# Changing a minibinder against a CSN8/PSMD8/EIF3K domain protein

The starting design is a 63-residue helical minibinder that sits with its first and third helices against a mostly helical surface. Its target is a CSN8/PSMD8/EIF3K domain-containing protein from fabid plants, possibly just one domain of it.

Target: MGREKETTKVAYAVEQLVAFNRYNPDILPDLENYVNDQVSSQTYSLDANLCLLRLYQFEPEKMSSQIVARILVKALMAMPAPDFSLCLFLIPERVQMEEQFKTLIVLSHYLETGRFRQFWDEAAKSRHIVEAVPGFEQAIQGPLT

Starting binder: NREREKERKRRFFILLIKRLFKGDPDFEEFLRNGGKPKTPVQKKIAYLLKPLIKSFIRIVRSL

Folding the sequences together gives this model.
Amino acid sequence: MGREKETTKVAYAVEQLVAFNRYNPDILPDLENYVNDQVSSQTYSLDANLCLLRLYQFEPEKMSSQIVARILVKALMAMPAPDFSLCLFLIPERVQMEEQFKTLIVLSHYLETGRFRQFWDEAAKSRHIVEAVPGFEQAIQGPLT
Amino acid sequence: NREREKERKRRFFILLIKRLFKGDPDFEEFLRNGGKPKTPVQKKIAYLLKPLIKSFIRIVRSL
């Protein structure tokens, strides 16, 4: 259970950063590393990810499209929770027009409207985006099917 | 229905604000000041809120 104990310790440390350093851009690398940890450990923290997206508003030149895409895939996996829509408010319109983000937005619409056949067809065309996040298929098939 | 979708987006925007600023003493003080920033952190809060409100209005108008 070393992995579980280490994941809990990291999550607690990040909660402290979000609670007490939420406006400090120096925590960006820690929050970015935590996004990657959420992906590899199949964990999820909306509050940490929203804090990261907020800091990108202050430091737009430091925005990583890869990190943002991972945040959005995790939020998609949290449906029917509104998390994906919440994240989009913090993402600039120009970034949303990039092909990978347009794809994720289309996927979110299919899930929101119950168009699961269309969702899986579109996801299959965009495997490189969603398959980078372990557990994607299971998260969608479980609570949404 | 466009009006139902606008209401849904409005609810999500309010939820976002609540999540971003939950337990945030700087935001609470900013509100007590009537939305007038008095500290560097409060100026960051005002800076963040302006584009968020603009983005929300754009999304609602596009529906």

The binder's helix 1 lies across the target's Leu50, Leu86 and Phe89, with salt bridges to Asp47 and Glu112. The loop that follows meets the target's Arg22 and Tyr23, and helix 3 runs from there past Phe58 and Phe89 to Glu93.

All structures and binding effects here are computed rather than measured, and could be mistaken. Each trial changes the binder and compares it with the reference, the best design so far.

## Trial 1: Phe12Leu

Phe12, in helix 1, rests against the target's Pro82 and Ser85. Does Phe12Leu help, hurt or make no difference?

Prediction: It helps, and this becomes the reference.

Leucine keeps the Pro82 contact and gives up Ser85. A side chain less bulky and rigid than an aromatic ring may fit better here.

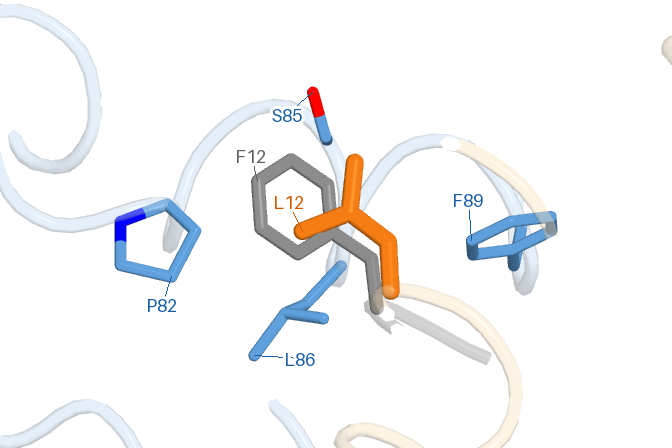
Phe12Leu near Pro82 and Ser85, with the old side chain in gray, the new one in orange and target residues in blue. In every panel, a dashed line is a polar contact in that particular model; the text follows the consensus of the predictions, so the two can differ.

## Trial 2: Leu16Lys and Lys44Met

Leu16, in helix 1, contacts the target's Leu50, Leu86 and Phe89. Lys44, in helix 3, lies against the target's Phe58 and hydrogen-bonds to its Tyr23 backbone. Is the Leu16Lys, Lys44Met variant a stronger binder?

Prediction: No, it is far weaker.

The binder can no longer be placed reliably. Burying a charge among hydrophobic residues is a plausible cause, though methionine also lacks lysine's hydrogen-bonding amine.

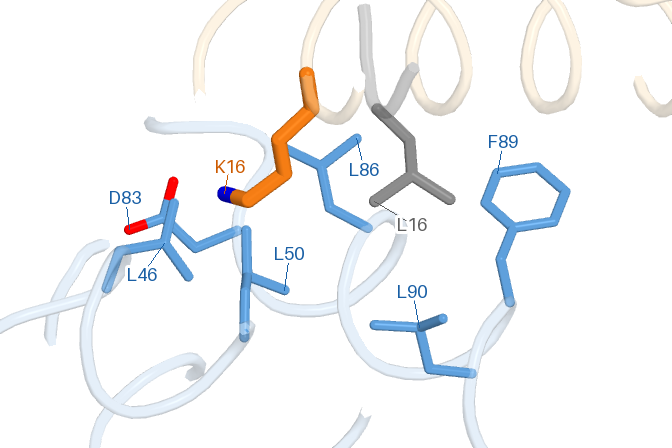
Leu16Lys, overlaid on the earlier design's position, near the target's Leu50, Leu86 and Phe89.

## Trial 3: Tyr47Phe

Tyr47, in helix 3, leans on the target's Phe58. Does Tyr47Phe affect binding?

Prediction: It doesn't appear to.

The ring still meets Phe58, suggesting that the hydroxyl adds little. The reference stays.

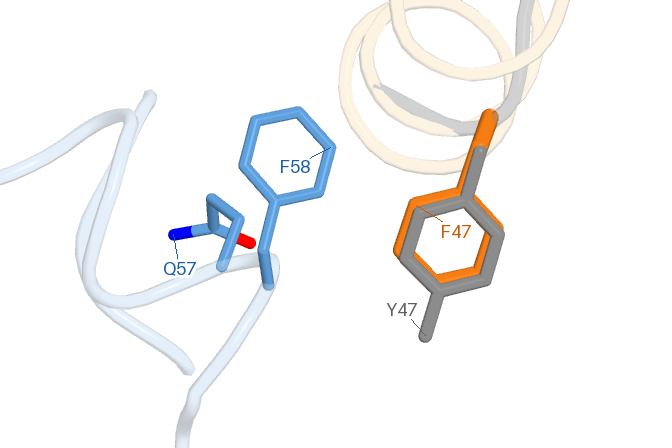
Tyr47Phe beside the target's Gln57 and Phe58.

## Trial 4: Ser55Glu

Ser55, in helix 3, only grazes the target's Phe89. Would Ser55Glu compromise the binder's hold?

Prediction: Unlikely; the hold probably stays the same.

Glutamate lands near the target's similarly charged Glu93, apparently at little cost. The change is not kept.

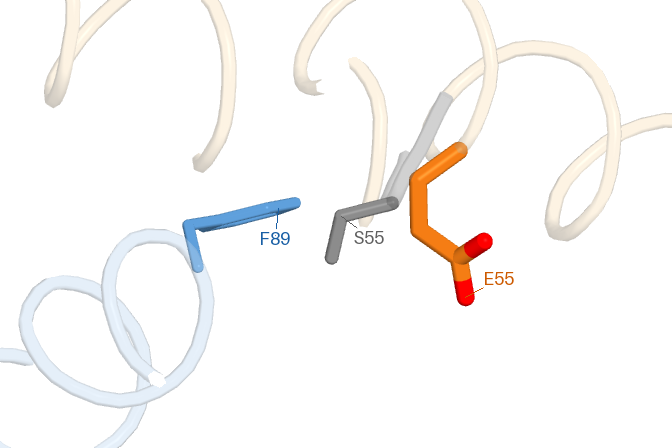
Ser55Glu beside the target's Phe89.

## Trial 5: Tyr47Phe and Leu63Ile

Tyr47 contacts the target's Phe58, while Leu63, the binder's last residue, has no lasting target contact. Do Tyr47Phe and Leu63Ile make a weaker binder?

Prediction: No, a stronger one, and both enter the reference.

Phe47 stays on Phe58, Ile63 stays clear of the target, and the binder's Lys22 gains a salt bridge to the target's Asp47. Tyr47Phe alone was neutral, which points to Leu63Ile or the combination, but their own contacts don't explain the gain.

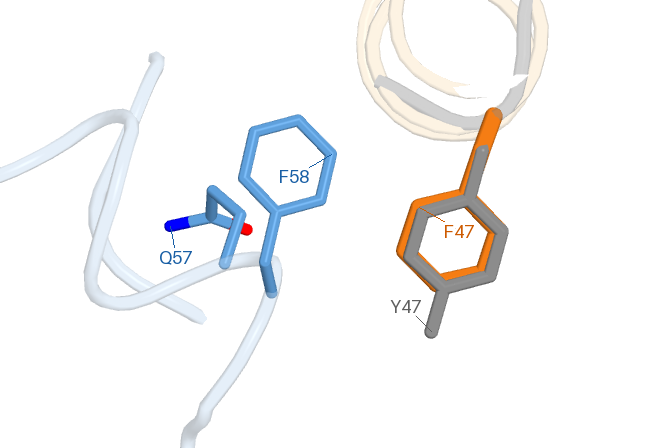
Tyr47Phe with the target's Gln57 and Phe58.

## Trial 6: Phe13Ile and Phe21Trp

In helix 1, Phe13 touches the target's Phe89 and Phe21 its Tyr23. Are Phe13Ile and Phe21Trp helpful, harmful or neutral together?

Prediction: Harmful, so the reference stays.

Ile13 still reaches Phe89, and Trp21 hydrogen-bonds to Tyr23. Nearby contacts reshuffle, and the binder's Lys22 loses its salt bridge. The larger ring may disturb the adjoining loop, or isoleucine may cover Phe89 less well.

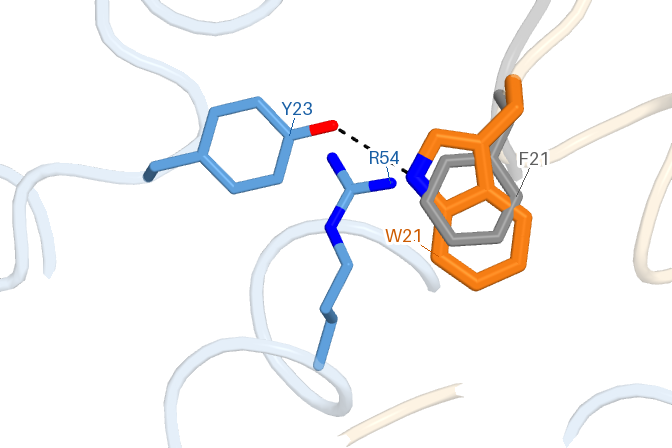
Phe21Trp near the target's Tyr23 and Arg54.

## Trial 7: Arg8Lys and Ile45Met

Arg8, in helix 1, forms a salt bridge with the target's Glu112. Ile45, in helix 3, sits against its Tyr23. Does the Arg8Lys, Ile45Met variant bind more strongly?

Prediction: No, more weakly, and it is dropped.

Lys8 loses the salt bridge, perhaps because it lacks arginine's reach. Met45 stays on Tyr23, but the binder's loop sheds contacts there. Either change could be responsible.

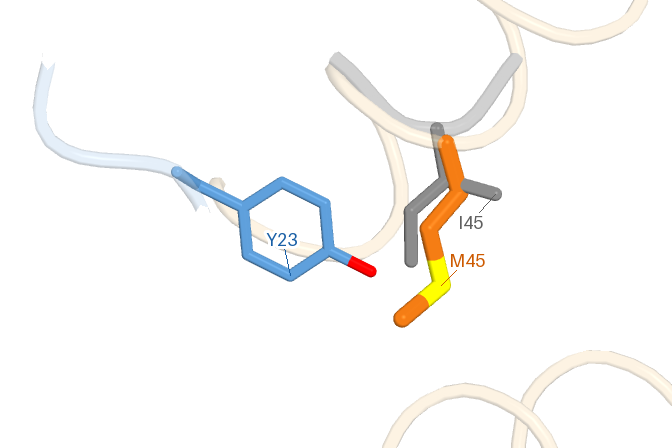
Ile45Met against the target's Tyr23.

## Trial 8: Leu16Tyr

Leu16 nestles among the target's Leu50, Leu86 and Phe89. Does Leu16Tyr have any effect on binding?

Prediction: It seems to: binding weakens, and leucine stays.

Tyrosine trades Leu50 for Ser85, while the binder's Leu12 and Leu15 lose their contacts. The site probably suits a compact nonpolar side chain, which would also fit the result with lysine.

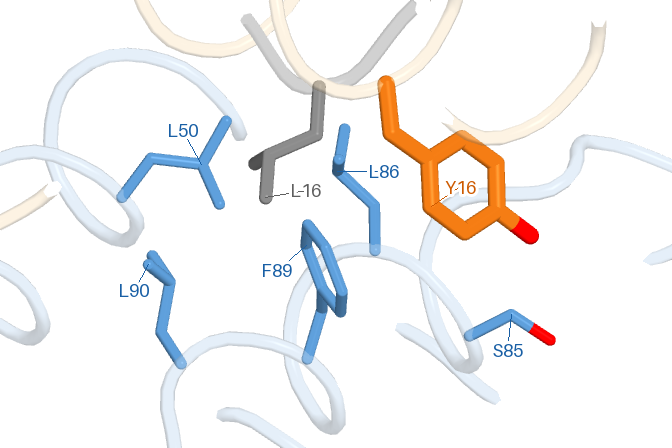
Leu16Tyr among the target's Leu50, Ser85, Leu86 and Phe89.

## Trial 9: Phe47Asn and Pro51Ala

In helix 3, Phe47 touches the target's Phe58, and Pro51 makes no consistent target contact. Would Phe47Asn and Pro51Ala loosen the hold?

Prediction: Unlikely; it would probably tighten. This is the new reference.

Asn47 leaves the target, and Ala51 just brushes its Gln57. The binder's Lys9 and Ser55 gain hydrogen bonds to the target's Ser85 and Phe89 backbone, respectively. Removing a mid-helix proline may let helix 3 settle better, though neither change is tested alone.

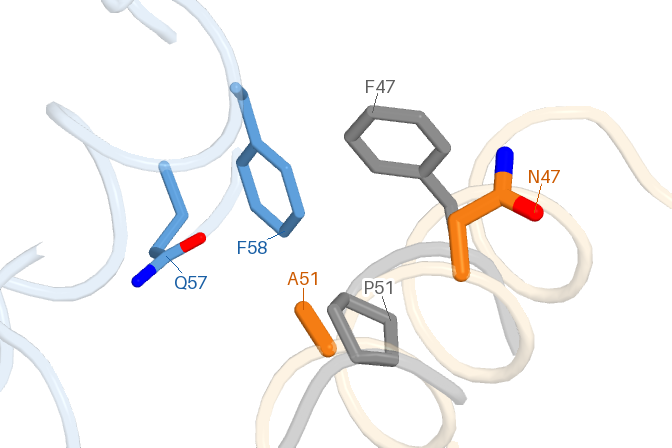
Phe47Asn and Pro51Ala near the target's Gln57 and Phe58.

## Trial 10: Phe56Met

Phe56, in helix 3, lies against the target's Phe89. Does Phe56Met weaken the binder?

Prediction: No, binding is essentially unchanged.

Methionine keeps the contact, so an aromatic ring seems optional. The reference stands.

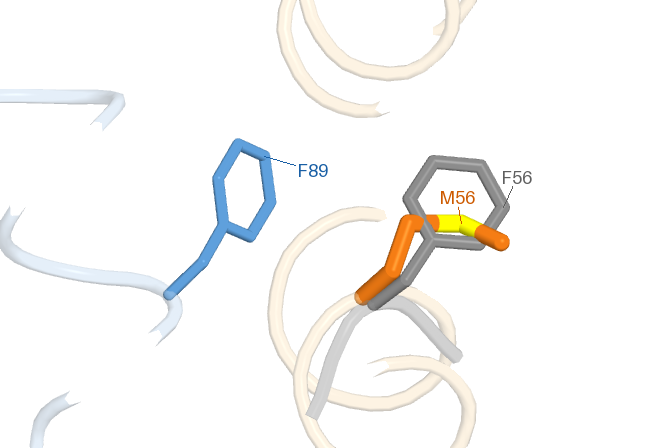
Phe56Met against the target's Phe89.

## Trial 11: Lys9Tyr

Lys9, in helix 1, hydrogen-bonds to the target's Ser85. How does Lys9Tyr rate: helpful, harmful or neutral?

Prediction: Neutral, and it is not kept.

Tyrosine only skims Ser85 and Phe89, while the binder's Leu12 picks up Phe89. The hydrogen bond appears dispensable.

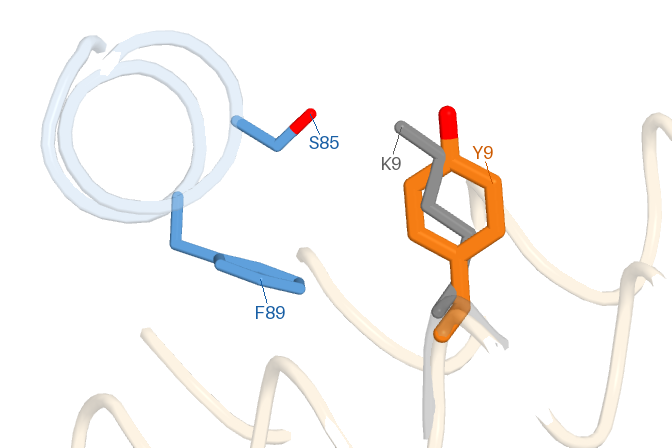
Lys9Tyr near the target's Ser85 and Phe89.

## Trial 12: Arg58Leu

Arg58, in helix 3, lies against the target's Glu93 and forms a salt bridge with it. Is the Arg58Leu variant a stronger binder?

Prediction: No, it binds about as well.

Leucine hardly reaches Glu93. The charge pair may be worth little at the interface's edge, where water competes for it. The reference stays.

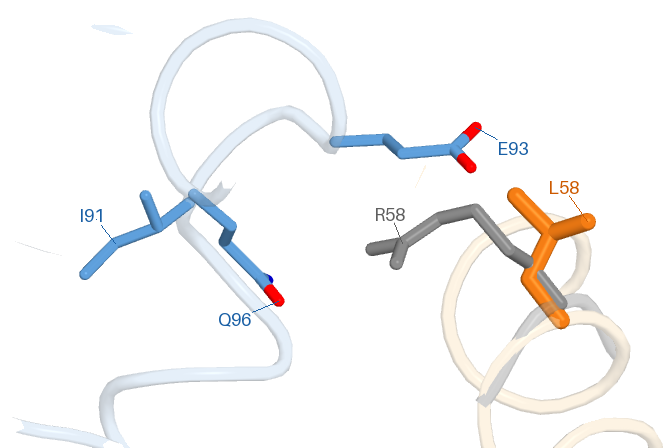
Arg58Leu near the target's Ile91, Glu93 and Gln96.

## Trial 13: Leu20Ile and Ala51Asn

Leu20, in helix 1, contacts the target's Leu50 and Leu90, and its backbone hydrogen-bonds to the target's Arg54. Ala51 brushes the target's Gln57. Do Leu20Ile and Ala51Asn alter binding?

Prediction: They don't appear to, and neither is kept.

Ile20 rests on Leu50 and Arg54, and Asn51 hydrogen-bonds to Gln57. Both positions may be forgiving, or gains and losses may cancel.

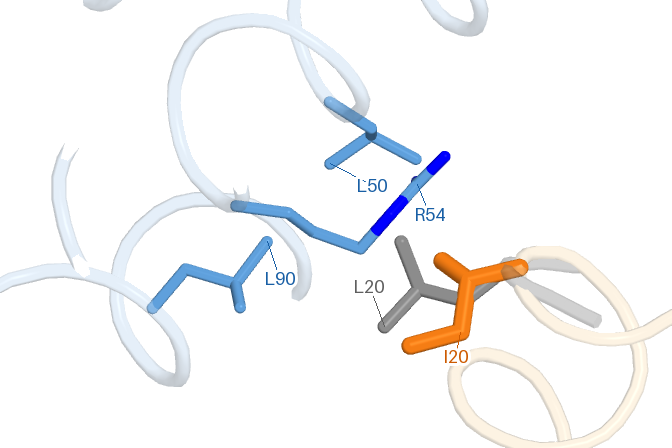
Leu20Ile among the target's Leu50, Arg54 and Leu90.

## Trial 14: Leu20Ala and Asp24Leu

Leu20 meets the target's Leu50, Leu90 and Arg54. Asp24, in the binder's loop, sits against the target's Arg22 and Tyr23, hydrogen-bonding to the latter. Would Leu20Ala and Asp24Leu compromise the hold?

Prediction: Yes, probably severely. Both are discarded.

Ala20 retains only the backbone bond to Arg54, and Leu24 touches only Arg22. Leucine cannot replace aspartate's hydrogen bond or complement the nearby positive charge, a plausible cost, although the pair doesn't isolate it.

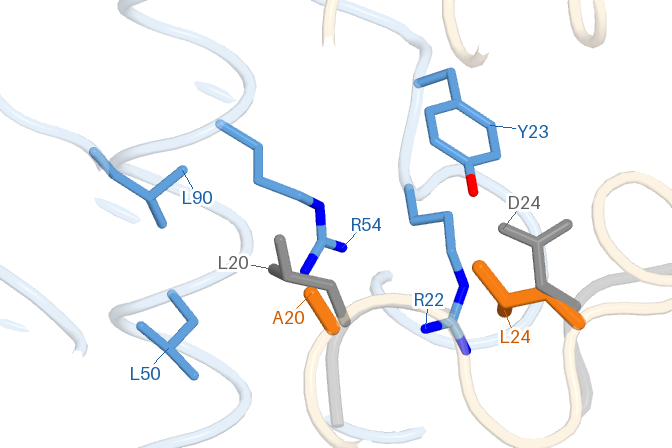
Leu20Ala and Asp24Leu with the target's Arg22, Tyr23, Leu50, Arg54 and Leu90.

## Trial 15: Ile45Lys and Leu48Arg

In helix 3, Ile45 contacts the target's Tyr23, and Leu48 its Arg54, Gln57 and Phe58. Do Ile45Lys and Leu48Arg make a weaker binder?

Prediction: Yes, much weaker. The reference stays.

Lys45 loses touch with the target, and the binder's Val41 also leaves Tyr23. Arg48 shifts to the target's Pro25 and Tyr23 backbone while keeping Phe58. The charges probably spoil a nonpolar patch, and the target's Arg54 may repel them.

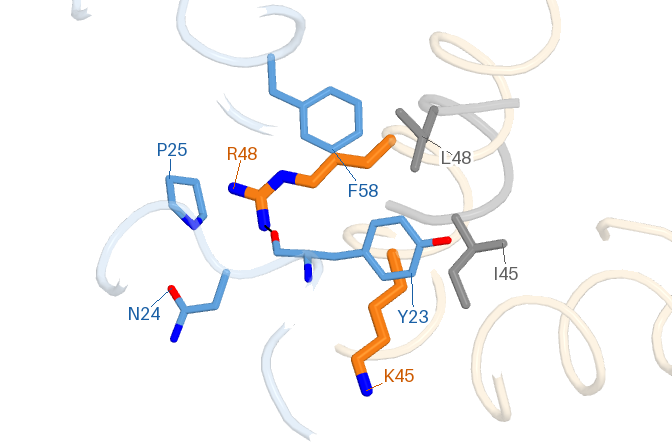
Leu48Arg and Ile45Lys near the target's Tyr23, Pro25 and Phe58, with the old binder overlaid on the new position.

## Trial 16: Lys22Glu and Arg58His

The binder's loop residue Lys22 now only grazes the target's Arg22, while Arg58 pairs with the target's Glu93. Do Lys22Glu and Arg58His help, hurt or neither?

Prediction: Neither, and they are not kept.

Glu22 remains marginal, and His58 touches Glu93 without a salt bridge. Again that bridge looks optional.

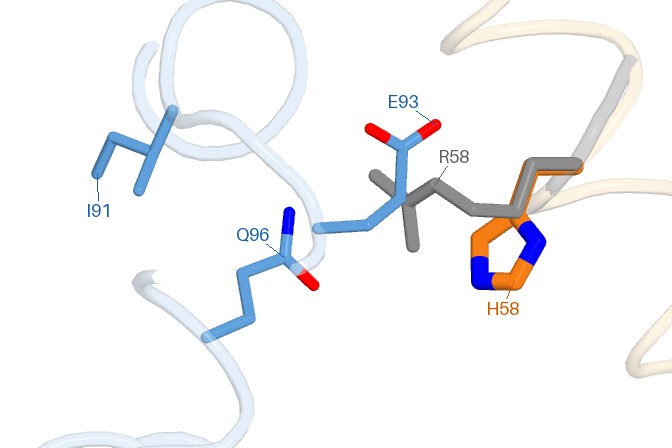
Arg58His near the target's Ile91, Glu93 and Gln96.

## Trial 17: Leu12Arg and Ile59Leu

Leu12 touches the target's Pro82, and Ile59, in helix 3, its Phe89. Is the Leu12Arg, Ile59Leu variant a stronger binder?

Prediction: No, it is about equal, so the reference stands.

Leu59 keeps Phe89. Arg12 lies along the target's Pro82 and Ser85 and forms a salt bridge with its Glu112. Arginine's flexible stem may stand in for leucine, with no net gain from the charge.

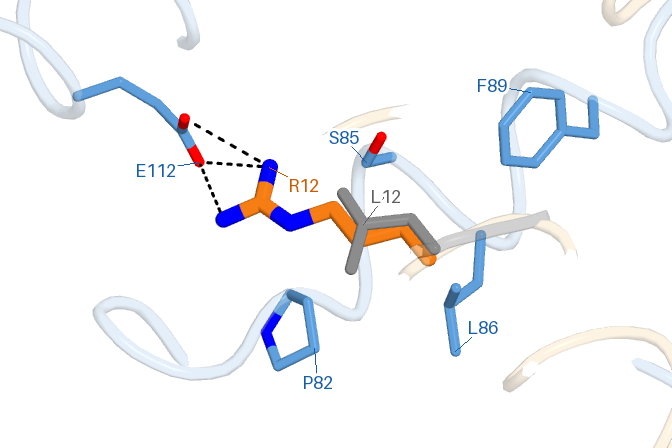
Leu12Arg near the target's Pro82, Ser85 and Glu112.

## Trial 18: Leu20Gly

Leu20 contacts the target's Leu50 and Leu90 with its side chain and Arg54 with its backbone. Does Leu20Gly affect binding?

Prediction: Apparently not, and the reference stays.

Glycine loses the side-chain contacts, but its backbone hydrogen-bonds to the target's Arg22 as well as Arg54. The side chain seems expendable, which casts more suspicion on Asp24Leu in trial 14, though glycine may compensate in ways alanine cannot.

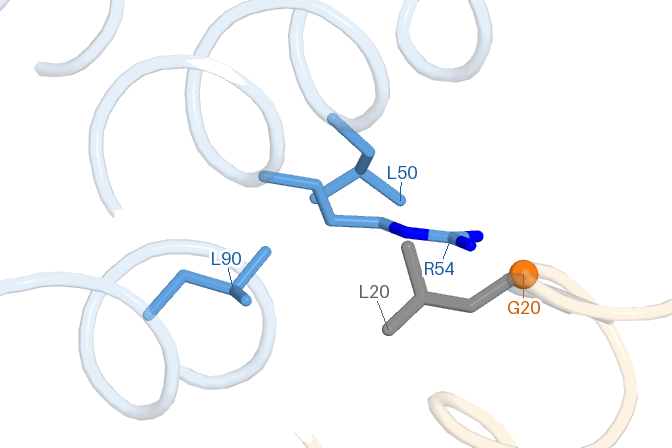
Leu20Gly near the target's Leu50, Arg54 and Leu90.

## Trial 19: Lys9Arg and Arg19Ile

In helix 1, Lys9 hydrogen-bonds to the target's Ser85. Arg19 lies on the target's Leu46 and Leu50 and forms a salt bridge with its Asp47. Would Lys9Arg and Arg19Ile loosen the hold?

Prediction: Unlikely; it probably stays the same. Neither is kept.

Arg9 preserves the hydrogen bond, and Ile19 touches only Leu50. Nonpolar contact may be enough at position 19.

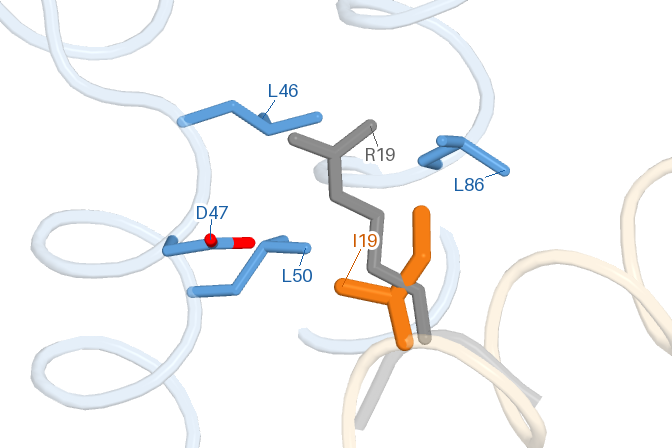
Arg19Ile near the target's Leu46, Asp47 and Leu50.

## The final design

The best design comes from trial 9 and differs from the start by Phe12Leu, Tyr47Asn, Pro51Ala and Leu63Ile. It is predicted to bind far better than the start, with a confidently modelled interface.

Final binder: NREREKERKRRLFILLIKRLFKGDPDFEEFLRNGGKPKTPVQKKIANLLKALIKSFIRIVRSI

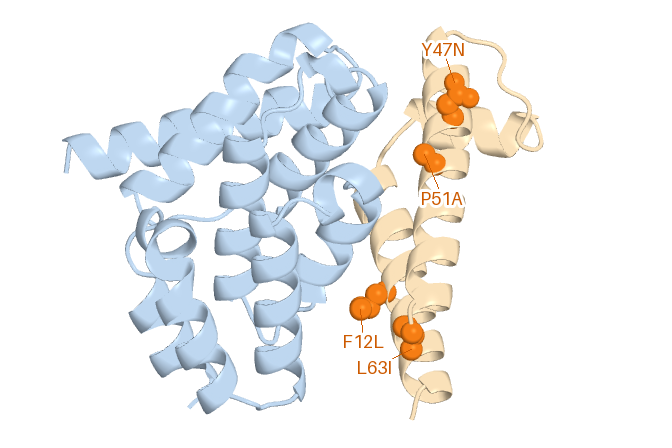
The final complex, with the target in pale blue, the binder in pale orange and side chains that differ from the start as orange spheres.

## What this target wants

The predictions favor compact hydrophobic side chains on two patches. The binder's Leu16 fits among the target's Leu50, Leu86, Phe89 and Leu90, with binder positions 13, 52, 56 and 59 adding nonpolar cover around Phe89. The binder's Ile45 and Leu48 cover the target's Tyr23 and Phe58.

On the evidence of paired changes, the predictions also favor keeping Asp24 beside the target's Arg22 and Tyr23, Lys44 by its Tyr23 backbone, and Arg8 opposite its Glu112. They favor leucine over phenylalanine at binder position 12 and, less certainly, no proline at 51. Binder positions 9, 19, 20, 22, 55 and 58 look tolerant, and extra salt bridges or hydrogen bonds do not reliably improve predicted binding.

What they suggest avoiding is a bulky ring at position 16, positive charges at 16, 45 or 48, and a greasy replacement for Asp24.